Side-chain swaps in a minibinder against a HicB-like antitoxin

The surface this binder covers runs from a stretch of β-strand across one face of a helix, with acidic loops alongside. It belongs to the HicB-like antitoxin of toxin-antitoxin system domain-containing protein from Eubacteriales. The binder is an 87-residue helical miniprotein that meets it mainly through its first two helices. Every structure and effect described here is computed, not measured.

Target sequence: MKFIYPAVFSKTDDGSYQGYFPDLECCYAKGDTLEDAVDDANEAAYNWISLELSEEDCSLPSVSDISDMNLKEGDIVRNISVNIRFYEGWDE

Starting binder sequence: SLLSRDRKIELIVNILLAAYLYSVEVGKKMLERIAKRYRGRPGFESFMRDTVEQFIAEARKKVPRKEAEDAAIIFRAYLEELIKKYN

Structure prediction before any mutation:
Amino acid sequence: MKFIYPAVFSKTDDGSYQGYFPDLECCYAKGDTLEDAVDDANEAAYNWISLELSEEDCSLPSVSDISDMNLKEGDIVRNISVNIRFYEGWDE
Amino acid sequence: SLLSRDRKIELIVNILLAAYLYSVEVGKKMLERIAKRYRGRPGFESFMRDTVEQFIAEARKKVPRKEAEDAAIIFRAYLEELIKKYN
């Protein structure tokens, strides 16, 4: 099953990148390049969403509209797509 | 639970490690989020202790020894606060 959440990336003082998900609380990423940070964000979101779906009362957050984000100059937005395999015993 | 206890701890440790590598403060916020999620469940205290110890073991593989031992002190102490708060 595929899930898509926007992530916001910014360049840090040392020239690397950091990222966060407006909709995924405490879900962060970093990398030496934007591509590395995007890959890290994908892994972070995969683990975050997998944990939420592992609970019987699971509820995924809604996806923010980019126009409602508090973006700063130089921020880069990317949609992060995550594929999650469900076990047969899941209540979906 | 839809996942085994060990698989769930493994996922949480990966999440907690990623948060910690971003910053100690984000790591602590994530640990509290986890504690809030599992509060009131049977075995809450042992689950949280096993999670933090496994997190520390993984941190020792990823960062220099001094940083990992500092994290162990910080996260064990914070876990005791969280157990008092939510147990």
């Amino acid at each position: 099953m595929k899930f898509i959440y926007p992530a916001v990336f910014s360049k840090t003082d040392d020239g690397s990148y950091q990222g966060y998900f407006p909709d995924l609380e405490c879900c962060y990423a970093k990398g030496d390049t934007l591509e590395d940070a995007v890959d890290d964000a994908n892994e972070a979101a995969y683990n975050w969403i997998s944990l939420e779906l592992s609970e019987e009362d699971c509820s995924l957050p809604s996806v923010s509209d980019i126009s409602d984000m508090n973006l700063k100059e130089g921020d880069i937005v990317r949609n992060i797509s995550v594929n999650i395999r469900f076990y047969e015993g899941w209540d979906e | 639970s839809l996942l085994s206890r060990d698989r769930k701890i493994e996922l949480i440790v990966n999440i907690l490690l990623a948060a910690y590598l971003y910053s100690v403060e984000v790591g602590k916020k994530m640990l509290e989020r986890i504690a809030k999620r599992y509060r009131g469940r049977p075995g809450f205290e042992s689950f949280m202790r096993d999670t933090v110890e496994q997190f520390i073991a993984e941190a020792r593989k990823k960062v220099p020894r001094k940083e990992a031992e500092d994290a162990a002190i910080i996260f064990r102490a914070y876990l005791e606060e969280l157990i008092k708060k939510y147990n």

Each mutant is made from the working design, the best sequence so far, and compared with it. Swaps always refer to binder positions.

1. Y38G lowers predicted affinity. In helix 2 of the starting design, Y38 lies against target E55 and hydrogen bonds to it. Glycine keeps no lasting contact, and binder I15 also loses its packing against target W48. The missing side chain probably explains the cost, though glycine may loosen the helix as well. The working design keeps Y38.

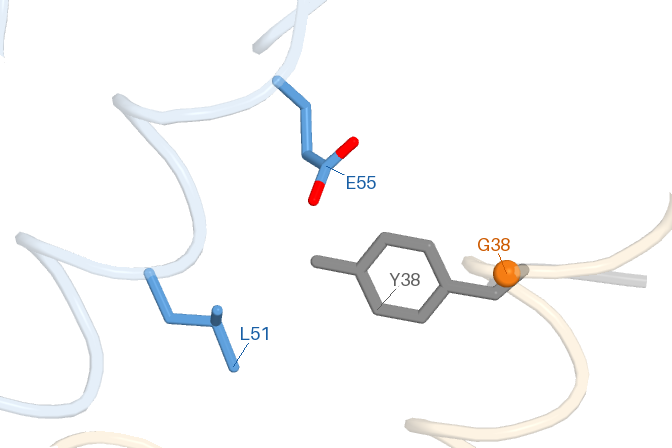
Y38G near target L51 and E55, with the old side chain in gray, the new one in orange and target residues in blue. Only one of the repeated predictions is pictured each time, with dashes for its possible hydrogen bonds; the text follows the consensus of the predictions, so the two can differ.

2. With L2F, predicted binding is about the same. Leucine in the binder's N-terminal loop rests on target S54, whereas phenylalanine only grazes target W90 and D91. Binder R33 also stops packing against target E25. The larger ring appears to find no snug site, and the swap is not kept.

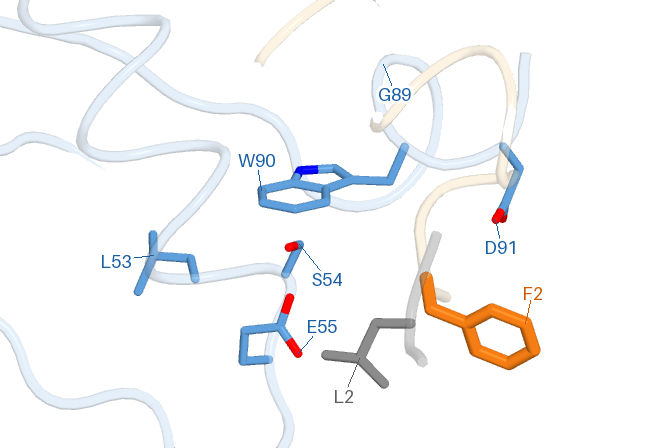
L2F beside target S54, W90 and D91.

3. L21E/Y22W leaves predicted affinity essentially unchanged. In helix 1, L21 has a backbone hydrogen bond with target K30, which the glutamate only brushes. Tryptophan gives up the tyrosine's hydrogen bond to target Q18 but covers target Q18, G19 and Y28. Broader packing may offset the lost bonds. Neither swap is carried forward.

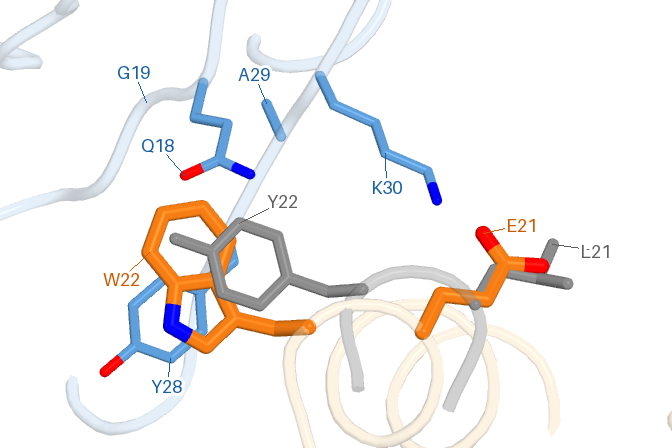
L21E and Y22W with target Q18, G19, Y28 and K30.

4. R39K makes no appreciable difference to predicted binding. The position lies in the loop after helix 2, where neither arginine nor lysine holds a contact with the target. A swap that preserves charge away from the interface has little to act on, and R39 stays.

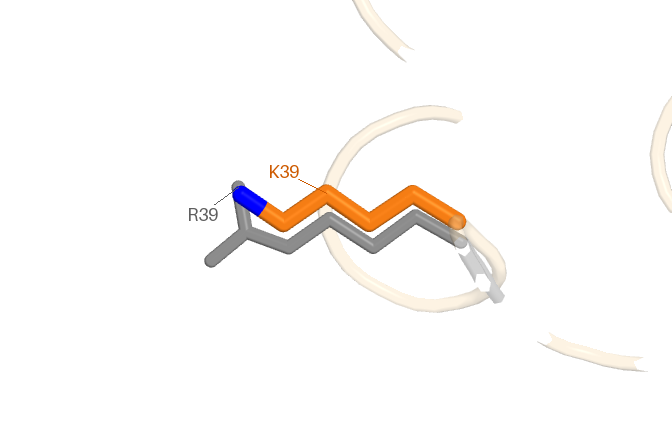
R39K, with no target residue close enough to be drawn.

5. For L21K/Y38F, predicted affinity stays level. Lysine trades the backbone hydrogen bond with target K30 for a salt bridge to target D40. Phenylalanine, lacking a hydroxyl, loses the hydrogen bond to target E55 and only skims that residue and target L51. Binder R37 gains contacts with target L51 and E52, while binder I15 and R33 lose packing against target W48 and E25, respectively. Gains and losses may cancel, and the mutant is set aside.

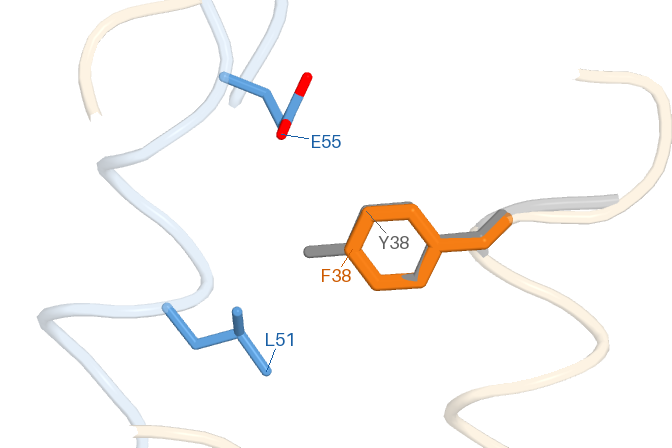
Y38F next to target L51 and E55.

6. L2Q is predicted to neither improve nor impair binding. The leucine's contact with target S54 gives way to packing and a hydrogen bond between glutamine and target E56. This end of the binder seems able to settle in different places to suit its side chain, so a new hydrogen bond need not be a net gain. L2 remains.

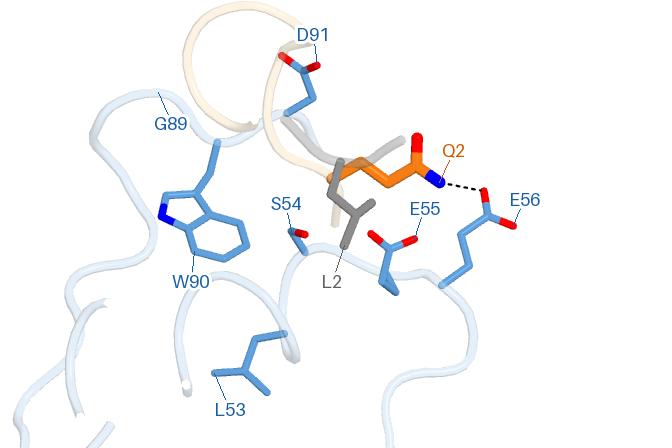
L2Q with target S54, E56 and their neighbors.

7. Predicted binding is far weaker for I12F/R33N. Before the swaps, I12 in helix 1 sits against target L51, and R33 in helix 2 lies along target E25 and W48, forming salt bridges with target E25 and E52. The mutant cannot be placed reliably on the target, so its contacts are unknown. Crowding by the ring, loss of the positive charge or both could be responsible. Both swaps are dropped.

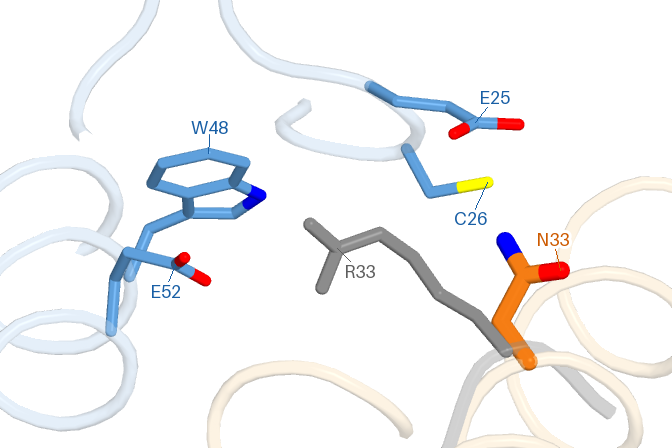
R33N among target E25, C26, W48 and E52.

8. V26E makes predicted affinity much higher. Valine in helix 2 offers target Y28 only a nonpolar contact. Glutamate still lies against that tyrosine and adds a hydrogen bond to it. The likely reason for the gain is that its methylene groups supply packing while its carboxylate accepts the bond, which suits a partner that is both aromatic and polar. This mutant becomes the working design.

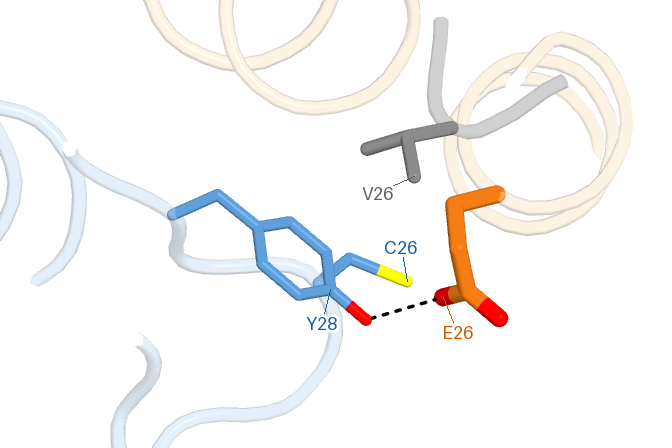
V26E beside target C26 and Y28.

9. R7L/E26D is predicted to impair binding. In helix 1, R7 makes a glancing contact with target Y46, which leucine does not maintain. Aspartate keeps both the packing and the hydrogen bond with target Y28, but binder L11 loses contact with target L51. A shorter acid may have to shift the binder to reach the same partner, although the cost could also come from R7L. The working design retains R7 and E26.

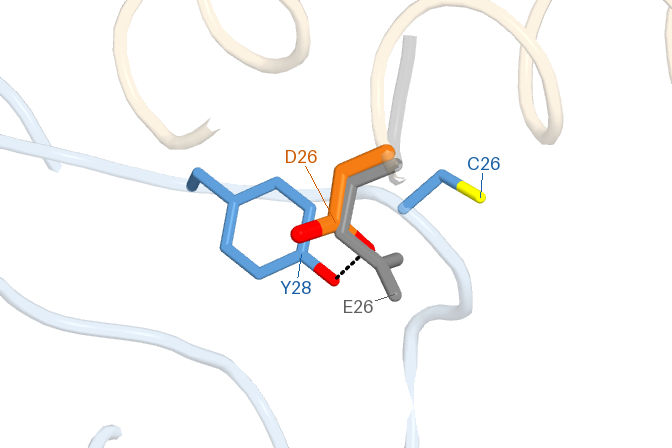
E26D beside target C26 and Y28.

10. After K29E, predicted binding is much as before. Lysine and glutamate at this helix 2 position both make only faint contact with target C26, and binder K8 picks up packing against target L51. The charge reversal is tolerated, perhaps because the side chain is at the rim of the interface, but it is not adopted.

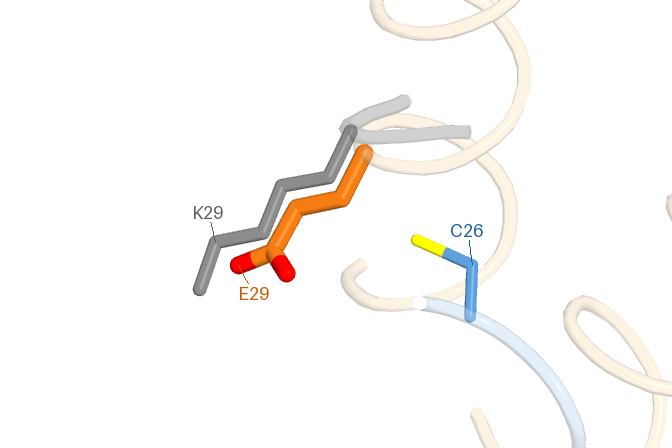
K29E near target C26.

11. A19Y/R37K gives far lower predicted affinity. In the working design, A19 of helix 1 fits against target Y28, while R37 of helix 2 forms a salt bridge with target E52 and leans on target E55. No dependable arrangement of the complex emerges for the mutant. Tyrosine may be too large for the alanine's space, and lysine may not match the reach of arginine, but the effects cannot be separated. Neither swap is kept.

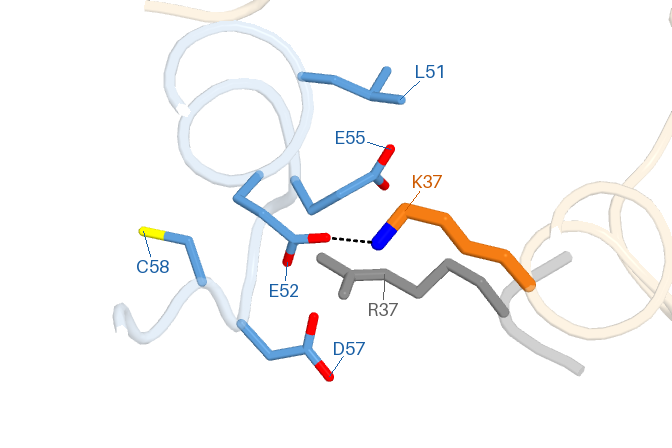
R37K with target E52, E55 and D57.

12. Predicted binding is stronger with L2M/M30F. In the working design, L2 only flanks target S54 and the target's C-terminal residues, whereas methionine settles against S54. In helix 2, phenylalanine contacts target C26 just as methionine does. A rigid ring may fill that space better, though this pair alone cannot show which swap matters. Both join E26 in the working design.

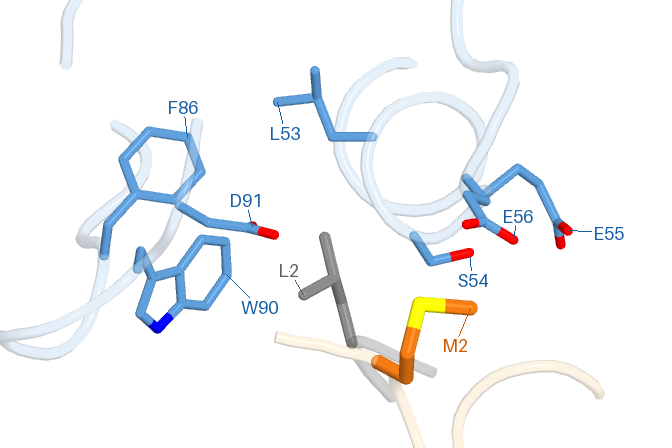
L2M with target S54, W90, D91 and nearby residues.

13. A19I/R33V is predicted to impair binding severely. Isoleucine keeps the alanine's contact with target Y28 and extends to target C26, but valine loses the arginine's salt bridge to target E25 and holds no other contact. Binder K29 also stops packing against target E25, and binder R37 loses its salt bridge to target D57, although binder K8 gains contact with target S54. Lost charge pairing and extra bulk at position 19 are both plausible causes. The mutant is discarded.

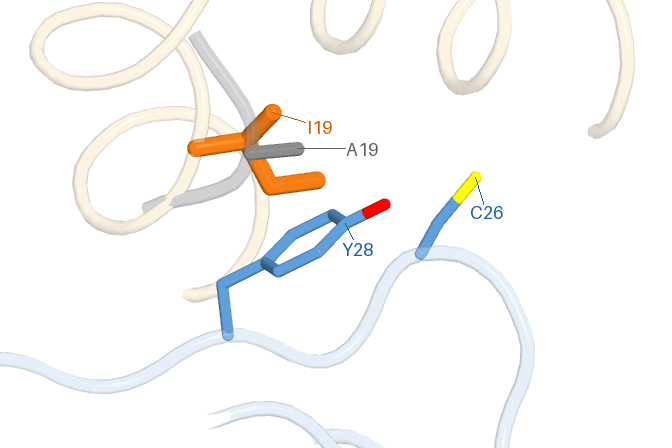
A19I next to target C26 and Y28.

14. With S1D/K8S, predicted affinity is lower. At the binder's N-terminus, a slight contact with target W90 becomes packing against target F86. In helix 1, serine cannot replace the lysine's salt bridge to target E55 and only brushes target L51. The salt bridge from binder R37 to target D57 and the hydrogen bond from binder Y38 to target E55 also disappear, while binder R33 gains a salt bridge to target E52. A looser hold on the acidic loop probably outweighs the additions, and neither swap is retained.

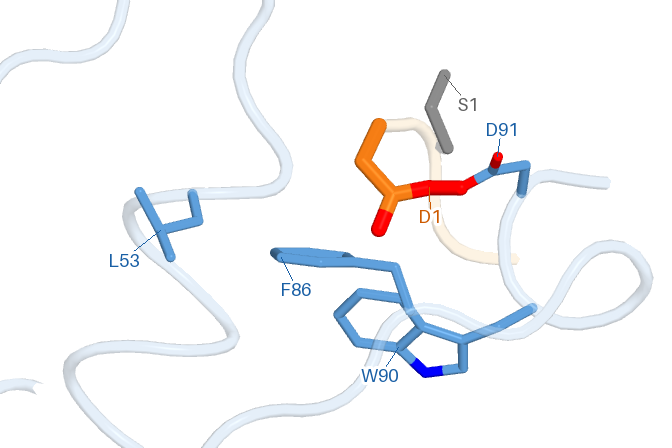
S1D near target F86 and W90.

15. A19M/Y22Q leads to much weaker predicted binding. Methionine reaches target C26 as well as Y28, while glutamine keeps the tyrosine's contact with target Y28 but loses target Q18. Further along helix 1, binder L11 parts from target N47 and L51, and binder I15 from target W48. This suggests that a larger residue at position 19 displaces the helix, though losing the aromatic ring at 22 may also contribute. A19 and Y22 stay.

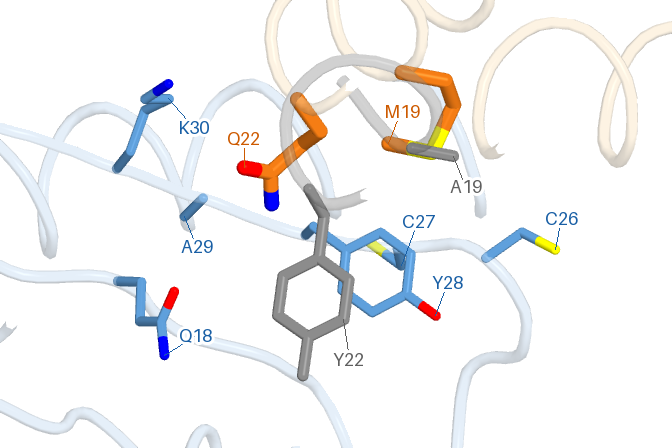
A19M and Y22Q with target Q18, C26 and Y28.

16. Predicted affinity is lower for F30M/T51V. Methionine contacts target C26 as phenylalanine does, position 51 in helix 3 has no lasting target contact in either form, and binder K8 gains packing against target L51. These contacts do not explain the drop. Together with mutant 12, the result points toward phenylalanine at position 30, although T51V could act through the binder's fold. The working design is unchanged.

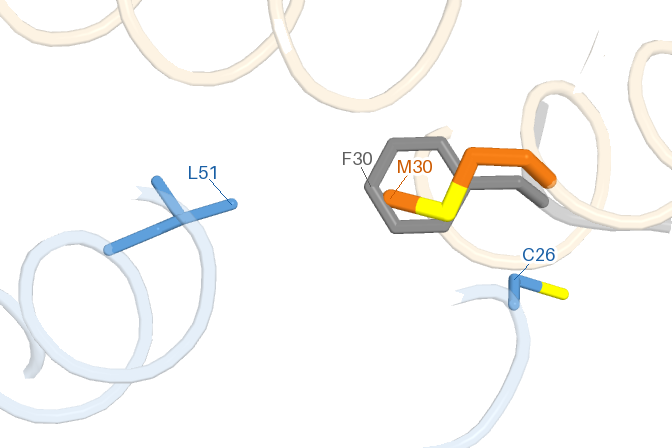
F30M beside target C26 and L51.

17. R37Y/R41Y weakens predicted binding. Binder R37 forms salt bridges with target E52 and D57, and R41, in the following loop, pairs with target E55. Tyrosine at 37 still lies against target E55 and hydrogen bonds to the backbone of target E56, but tyrosine at 41 holds no contact. Binder K8 and Y38 also lose their polar links to target E55. New contacts from binder N14 to target N47 and from binder R33 to target W48 and E52 apparently cannot make up for the lost charge pairing, so the arginines remain.

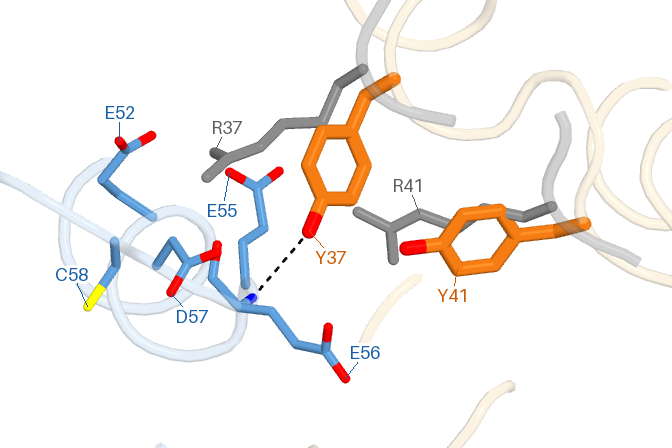
R37Y and R41Y with target E52, E55, E56 and D57.

18. L21A leaves predicted affinity about where it was. Leucine and alanine at this helix 1 position both make only marginal contact with target K30. As in mutants 3 and 5, the leucine side chain appears dispensable. The swap is not carried forward.

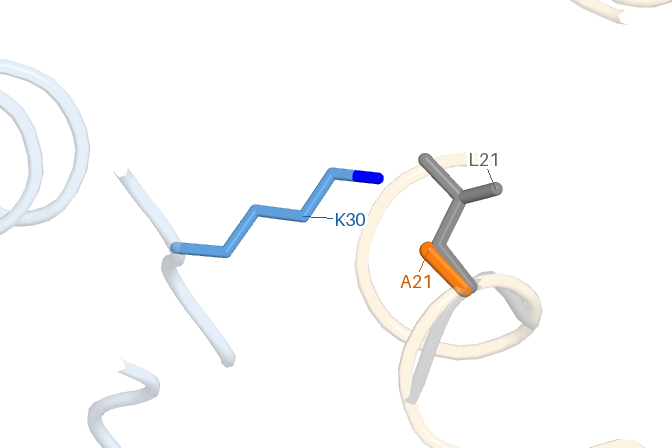
L21A near target K30.

The best design overall is mutant 12, which carries L2M/V26E/M30F relative to the start. Its predicted binding is far stronger than that of the starting design, and its interface is modelled with confidence.

Final binder sequence: SMLSRDRKIELIVNILLAAYLYSVEEGKKFLERIAKRYRGRPGFESFMRDTVEQFIAEARKKVPRKEAEDAAIIFRAYLEELIKKYN

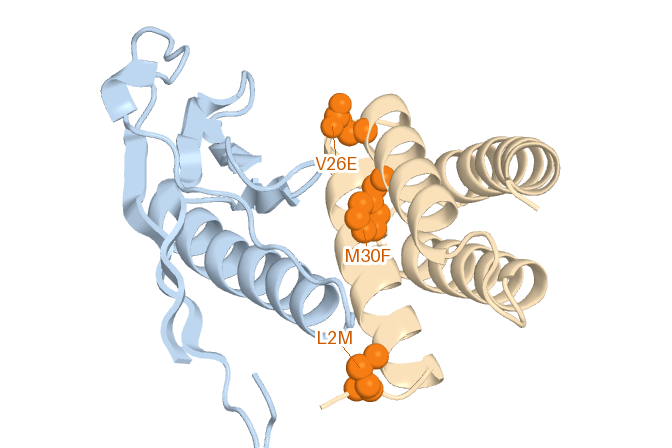
The whole final complex, with the target in pale blue, the binder in pale orange and the side chains changed by L2M/V26E/M30F as orange spheres.

On the strand side of this target, the predictions favor glutamate at binder position 26, where it both packs against and hydrogen bonds to target Y28. This is the only gain traced to a single swap. Around it, they favor a small residue at 19, an aromatic ring at 22 over target Q18 and Y28, and phenylalanine at 30 against target C26, although these preferences are inferred from paired swaps.

Along the target helix, the favored design lays aliphatic L11, I12 and I15 over target N47, W48, S50 and L51, with binder M2 and L3 against target S54. The acidic patches appear to call for positive charge: binder K29 and R33 pair with target E25, binder R37 with target E52 and D57, and binder K8 and R41 with target E55, which also takes a hydrogen bond from binder Y38.

The predictions argue against stripping the side chain from position 38. With the caution due to paired swaps, they also disfavor added bulk at 12 or 19 and neutral replacements for binder K8, R33, R37 and R41. Binder positions 2, 21, 29 and 39 tolerate the swaps tried there and seem to offer the most freedom.